# Tuning a nanobody against a DNA alkylation repair protein

The starting design is a 124-residue nanobody, modelled against a largely helical surface of a DNA alkylation repair protein. Every structure here is computed rather than measured, and each change in binding is a prediction of how well a variant's interface fits.

Target: MNYQDIINKLESLSNPKNIKGMARFGITPKSKILGISIYNLRKIAKEIKKSSSVKTSEDLHAIAKKLWSSNIHEARILASFIEDPTKVTEKQLDQWVKDFDSWDIVDLVSELIAHTPHVIKKINEWANYEEPARNATQSVAGGEFVKRSAFSLIAELAWWDKKMTDKEFIDFFPLIKKAATDERNYVKKSVNWAIRNIGKRNKNLNKKAIKLSREIQKIDSKSARWTAANALRELTSEKIQTRLK

Starting nanobody: DVQLVESGGGLVQPGGSLRLSCAYSGSIDGIRESDWYRQAPGKERELVAGIKIHPVIGADSTNYADSVKGRFTISRDSAKNTVYLQMNSLKPEDTAVYYCNADLNYSGWDYDYWGQGTQVTVSS

Computed backbone of the complex, before any changes:
């Protein structure tokens, strides 16, 4: 399948009824939205990777960049599913993060970014992101989603990465604690998600994440109190305590 | 939407074997962890086995309660959207309703999905 074949397939799967359902879950991107399920996008990704027109990871990288530039929500998600994390460049990530316009694409593309060699650098850059000047215009992505991406990456690393040490996760705690007072809903939820996934890795990180959550709970901030209470509920639960080693 | 349906329970004699299945409707690629729990009459629900599911690289990791290590094996078949619990050398104390659970582990989705349960009875 070449680029145009993929776009034609995506357009053929457009489902206007699902677009309304996605909006009810807060999925309202500025890009064109087709209403295609994640399940179908993963099936299409497998078809692309098996296609006779795709012979190398460089072919997948080229297709992924074209799909992203289409300005179609589901094509961008699909780009992240077919992309080779070893081919992803910092310039590409700096361009893509500005286009994040919905929580779902942030979280889905974070699965890709977490497997790139750039992940730690981008966590630090995006956790401290400041809004561009007000005269910046139509290409500006919301700073809420840029900052969310930093903590979504921490959550993805905590869940999937097998090589990082406990110390490397503890080193994220200052970023997490600083961001815990951010009242923006999608930042708040990703900060909470990062704490919970760190605290589910093992017993040591569970104890450290519980301690961090109790410190955050003392901050005079509604988002900090919610984030801490939510994280403590899961991390101290019988389900989590009995499964950790 | 994800629905979980357990099957494969039944009556078996001590030392016997059963294979439980948990079939997922919807996208299994969205599920990051699947677990088996059990609940005997008058007891609390307990974790039996779990499997972390990596949707891209397919490398899974498993864990087991101490009471079932070496006897039970959790596995999955991605082609069938199914997670299995192979139970060997069954004992009367394994008698319980067995439940499968799935966790999406996304920040926008705090959902825990549970099946209806399947009865396993180990008696002579």
């Amino acid at each position: 399948m070449n680029y145009q074949d993929i776009i034609n397939k995506l357009e053929s799967l457009s489902n206007p009824k699902n677009i309304k359902g996605m909006a009810r879950f807060g999925i309202t991107p500025k890009s064109k939205i087709l209403g295609i399920s994640i399940y179908n996008l993963r099936k299409i990704a497998k078809e692309i990777k098996k296609s006779s027109s795709v012979k190398t990871s460089e072919d997948l990288h080229a297709i992924a960049k074209k799909l992203w530039s289409s300005n179609i929500h589901e094509a961008r998600i699909l780009a992240s599913f077919i992309e080779d994390p070893t081919k992803v460049t910092e310039k590409q990530l700096d361009q893509w993060v500005k286009d994040f316009d919905s929580w779902d694409i942030v979280d889905l593309v974070s699965e890709l970014i977490a497997h790139t060699p750039h992940v730690i650098k981008k966590i630090n850059e995006w956790a401290n992101y400041e809004e561009p000047a007000r005269n910046a215009t139509q290409s500006v992505a919301g700073g809420e989603f840029v900052k969310r991406s930093a903590f979504s990456l921490i959550a993805e690393l905590a869940w999937w990465d097998k090589k990082m040490t406990d110390k490397e996760f503890i080193d994220f705690f200052p970023l997490i604690k600083k961001a815990a007072t951010d009242e923006r809903n999608y930042v708040k939820k990703s900060v909470n998600w990062a704490i919970r996934n760190i605290g589910k890795r093992n017993k040591n990180l569970n104890k450290k994440a519980i301690k961090l959550s109790r410190e955050i709970q003392k901050i005079d901030s509604k988002s900090a109190r919610w984030t801490a209470a939510n994280a403590l509920r899961e991390l101290t639960s019988e389900k989590i305590q009995t499964r950790l080693k | 939407d994800v629905q979980l349906v357990e099957s494969g329970g039944g009556l078996v004699q001590p030392g016997g074997s059963l294979r439980l299945s948990c079939a997922y409707s919807g996208s299994i690629d969205g599920i990051r962890e699947s677990d088996w729990y059990r609940q005997a009459p008058g007891k609390e629900r307990e974790l039996v086995a779990g499997i972390k599911i990596h949707p891209v690289i397919g490398a899974d990791s498993t864990n087991y309660a101490d009471s079932v290590k070496g006897r039970f094996t959790i596995s999955r078949d991605s082609a069938k959207n199914t997670v299995y619990l192979q139970m060997n050398s069954l004992k009367p104390e394994d008698t319980a309703v067995y439940y499968c659970n799935a966790d999406l582990n996304y920040s926008g989705w705090d959902y825990d999905y549970w099946g209806q349960g399947t009865q396993v009875t180990v008696s002579s």

Residues are numbered sequentially along each chain, without an antibody numbering scheme. All three binding loops touch the target. CDR1 forms salt bridges with target E111, E156 and R243, CDR2 rests against target W159 and W160, and CDR3 runs past target W103 and W193. Each replacement is made in the nanobody, on the running best.

## Design 1

Q: What does R32Y do in CDR1?

A: It is expected to hurt. Binder R32 forms salt bridges with target E111 and E156 while lying against W159 and W160. With tyrosine, the complex cannot be placed reliably. An aromatic ring might suit the tryptophans, but it offers no positive charge to the glutamates, which probably matters more.

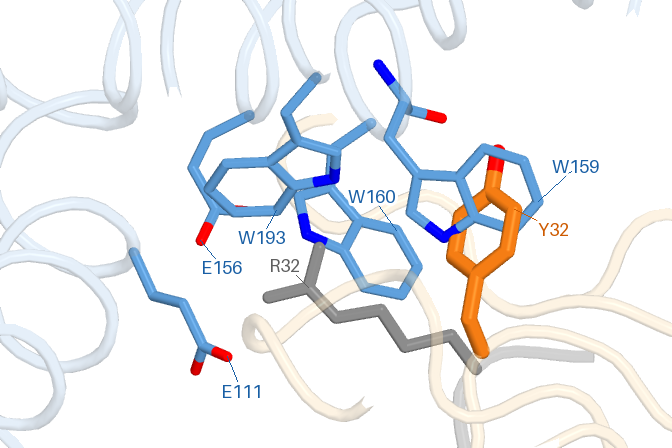
R32Y, laid onto the earlier pose near target E111, E156, W159 and W160, with the old side chain gray, the new one orange and target residues blue. In every panel, a dashed line is a polar contact in that particular model; the description keeps to bonds found in a majority of the models.

## Design 2

Q: How does a small side chain fare there, in R32A?

A: The calculation disfavors it too. Alanine can neither reach nor pair with the glutamates, and the binding position is again uncertain. Since both a large and a small neutral residue do worse, arginine's charge and reach are the likely assets. The starting design remains the running best.

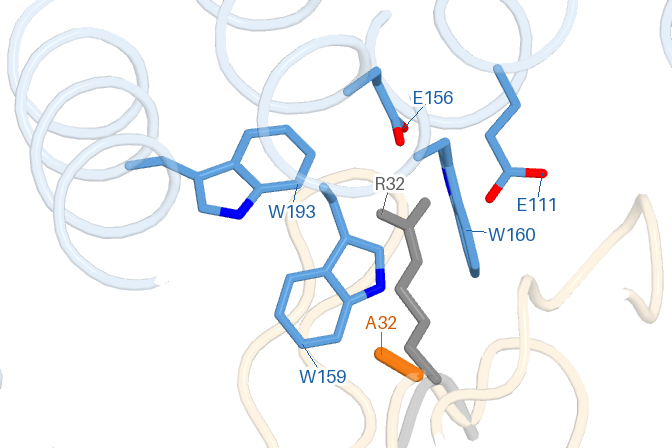
R32A, laid onto the earlier pose near target E111, E156, W159 and W160.

## Design 3

Q: What follows from S107M in CDR3?

A: Predicted binding is essentially unchanged. Binder S107 hydrogen-bonds to target D107 and R148 and touches W193. Methionine gives these up to lean on target W103, while binder D29 picks up target I38. Nonpolar contact seems to offset the lost polar bonds, and the replacement is not kept.

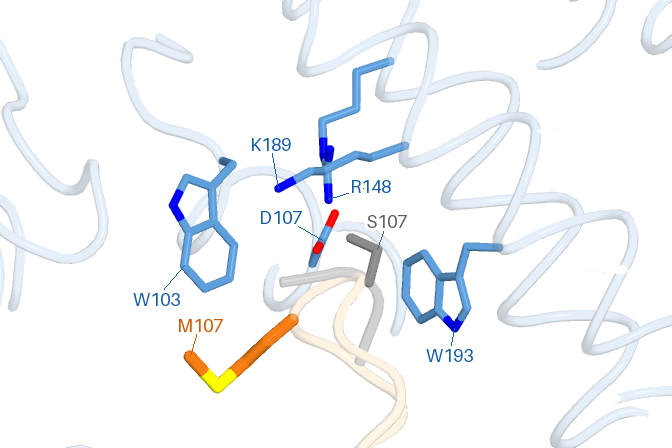
S107M with target W103, D107, R148 and W193.

## Design 4

Q: And S107D, at the same position?

A: This one is expected to help. The aspartate forms salt bridges with target R148 and K189 and nestles against W103 and Y186. Two positive neighbours plausibly suit a carboxylate better than serine or methionine.

The nanobody also shifts. Its D29 gains a hydrogen bond to the backbone of target I38, and its N101 loses one to target K239, so the benefit may not be purely local. S107D joins the running best.

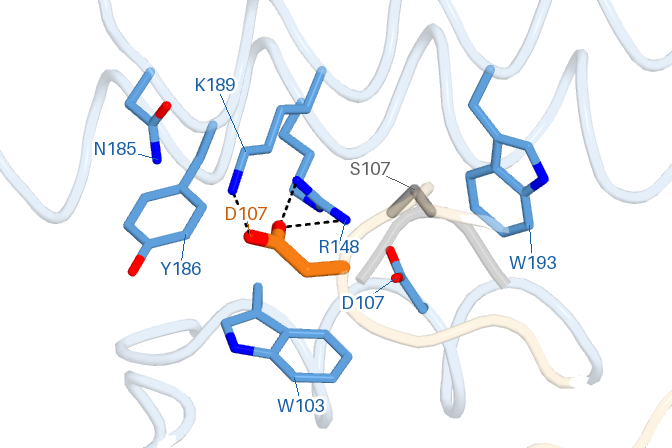
S107D with target W103, R148, Y186 and K189.

## Design 5

Q: What happens next door in CDR3, with G108P?

A: The calculation strongly disfavors it. Binder G108 hydrogen-bonds through its backbone to target R196, and the proline variant has no dependable modelled arrangement. Proline restricts the backbone and may prevent the loop from taking the same shape.

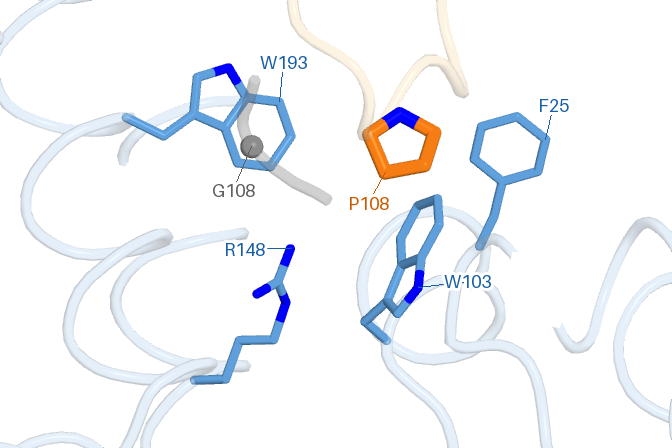
G108P, laid onto the earlier pose near target F25, W103, R148 and W193.

## Design 6

Q: How does G108Y compare with the glycine?

A: It is expected to hurt badly, and the nanobody's placement is again unresolved. Tyrosine leaves the backbone freer than proline does, but its large ring may have nowhere to go where the loop approaches target R196.

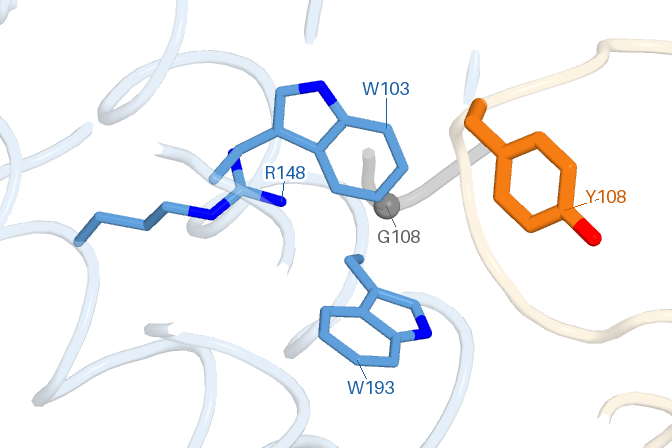
G108Y, laid onto the earlier pose near target W103, R148 and W193.

## Design 7

Q: What about the smaller replacement G108S?

A: Serine is also heavily disfavored, with no trustworthy pose to inspect. Taken together, these replacements suggest that the position needs glycine itself, either because no side chain fits or because the loop uses backbone angles that other residues resist. G108 stays.

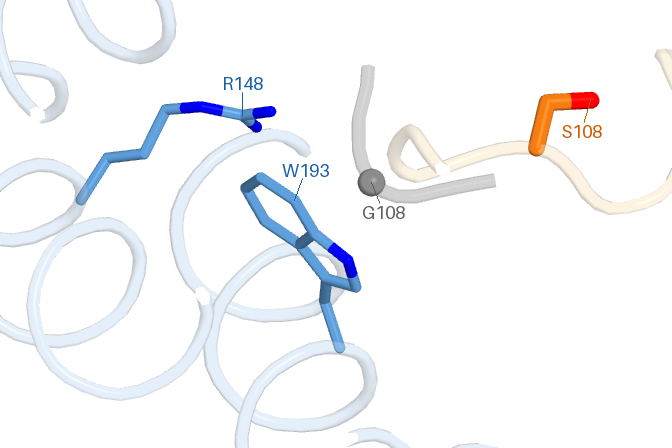
G108S, laid onto the earlier pose near target R148 and W193.

## Design 8

Q: What does N105Y bring to CDR3?

A: It is expected to help greatly. In the running best, binder N105 only rests against target W193. Tyrosine keeps that contact and also reaches target D107, touching it and forming a hydrogen bond. A ring with a polar tip seems well matched to a tryptophan beside an acid.

Binder Y106 also gains a hydrogen bond to the backbone of target F25, while binder R32 loses contact with target W159 and W160. N105Y is carried forward alongside S107D.

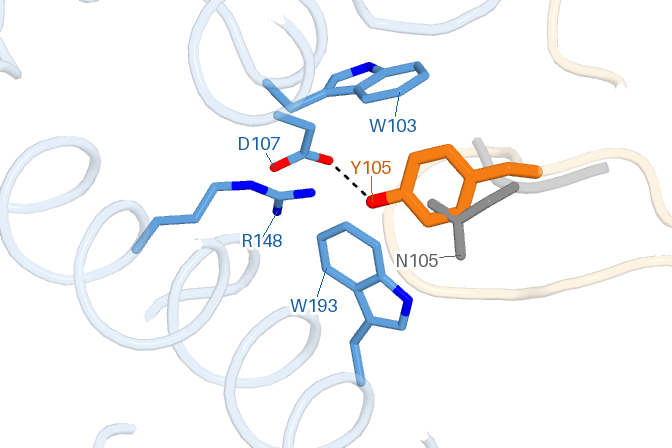
N105Y with target W103, D107, R148 and W193.

## Design 9

Q: What is the effect of D107Y in the nanobody's CDR3?

A: The calculation disfavors it by a wide margin. Tyrosine cannot make the aspartate's salt bridges with target R148 and K189, and no convincing complex emerges. Neutral serine and methionine were tolerated here earlier, so the ring's bulk may compound the loss of charge. The aspartate stays.

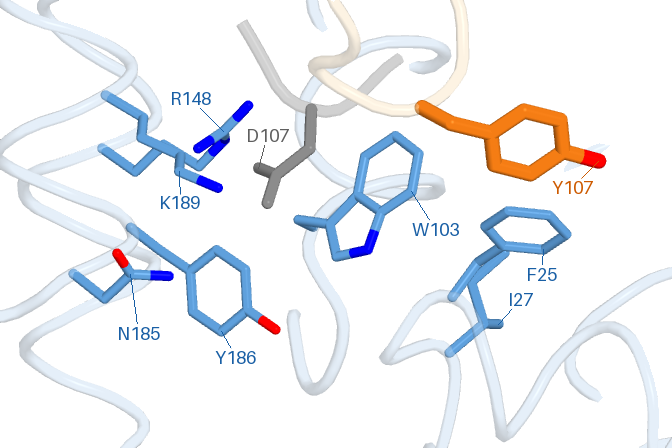
D107Y with target W103, R148, Y186 and K189.

## Design 10

Q: Over in CDR2, how does P55Y fare?

A: It is favored by the calculation. Binder P55 touches target E111 and makes a backbone hydrogen bond to R42. Tyrosine lies against target I38 and R42, and its backbone bonds to E111.

The neighbours adjust: binder H54 now supplies a backbone bond to target R42, V56 adds one to E111, and I57 meets P85. Broader packing and a better-seated loop probably outweigh the loss of the salt bridge from binder R32 to target E111. P55Y enters the running best.

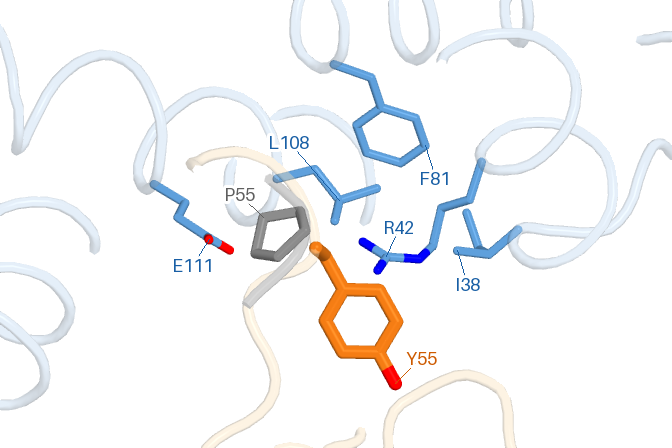
P55Y with target I38, R42, F81 and E111.

## Design 11

Q: With Y55 in place, what does the nanobody's D107Y do?

A: It is still expected to hurt. This time the complex can be modelled, and the tyrosine sits against target F25, without the aspartate's contacts to W103, Y186, R148 and K189. Binder Y106 also loses its bond to the F25 backbone. One aromatic contact appears to be a poor trade for two salt bridges, so the aspartate is retained.

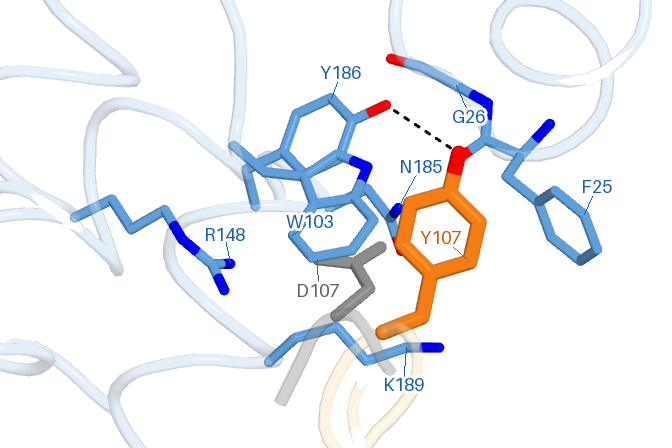
D107Y with target F25, W103, R148 and K189.

## Design 12

Q: What comes of N101K, near the start of CDR3?

A: The calculation is about neutral on it. Binder N101 hydrogen-bonds to target K239, whereas lysine puts a positive charge near both K239 and R243. Binder D103 loses its salt bridge to K239 as well, but binder R32 regains target E111 and binder Y55 reaches target F81. These changes may cancel, though the contacts do not settle the matter. N101 is kept.

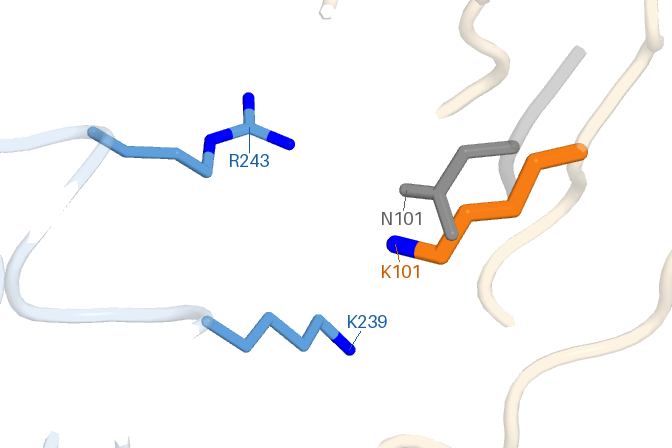
N101K with target K239 and R243.

## Design 13

Q: How does K52L play out in CDR2?

A: Leucine is disfavored. Binder K52 lies along target W159 and W160 and hydrogen-bonds to the W159 backbone. Leucine still touches both rings but loses that bond. Lysine probably suits the site because it combines a greasy stem with a polar tip, and it stays.

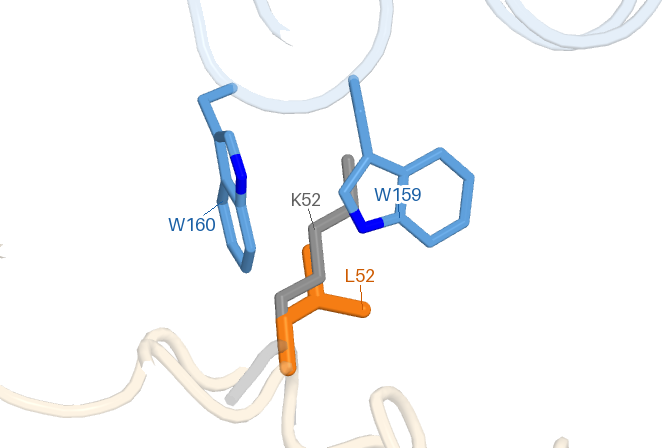
K52L with target W159 and W160.

## Design 14

Q: What does Y55D do in the same loop?

A: It is expected to hurt. Aspartate gains a salt bridge with target R42, touches F81 and keeps the backbone bond to E111. However, it gives up target I38 and brings its negative charge close to E111, while binder H54 loses its backbone bond to R42. Repulsion and lost packing likely outweigh the new charge pair, so tyrosine remains.

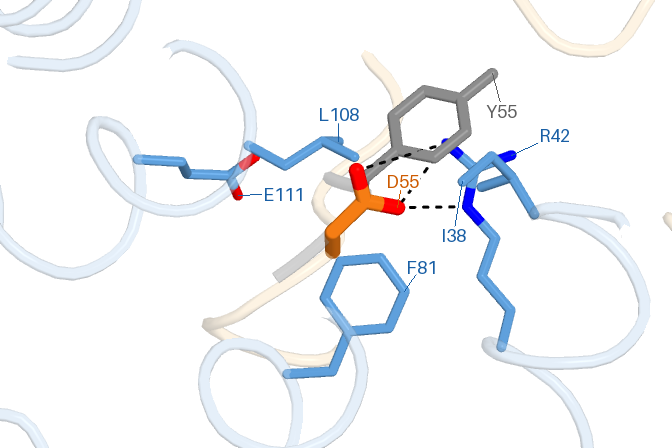
Y55D with target I38, R42, F81 and E111.

## The resulting nanobody

The best design overall is P55Y/N105Y/S107D. The calculation strongly favors it over the start and models its interface with confidence.

Final nanobody: DVQLVESGGGLVQPGGSLRLSCAYSGSIDGIRESDWYRQAPGKERELVAGIKIHYVIGADSTNYADSVKGRFTISRDSAKNTVYLQMNSLKPEDTAVYYCNADLYYDGWDYDYWGQGTQVTVSS

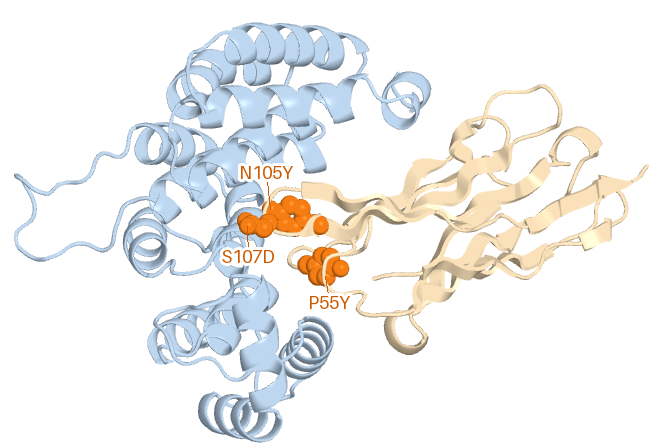
The whole final complex, with the target pale blue, the nanobody pale orange and the side chains that differ from the start as orange spheres.

## What this target wants

In CDR3, the predictions favor tyrosine at 105 against target W193 and D107, aspartate at 107 to pair with target R148 and K189, and glycine at 108 beside target R196. In CDR2, they favor tyrosine at 55 over target I38 and R42, and lysine at 52 along target W159 and W160. In CDR1, they favor arginine at 32, paired with target E156. Binder E33, D35, D103, D110 and D112 also form salt bridges with basic target residues, though their contributions are untested.

The predictions argue against a neutral residue at 32, a side chain at 108, a bulky ring at 107, a purely nonpolar residue at 52, and an acid at 55, where target E111 lies close by.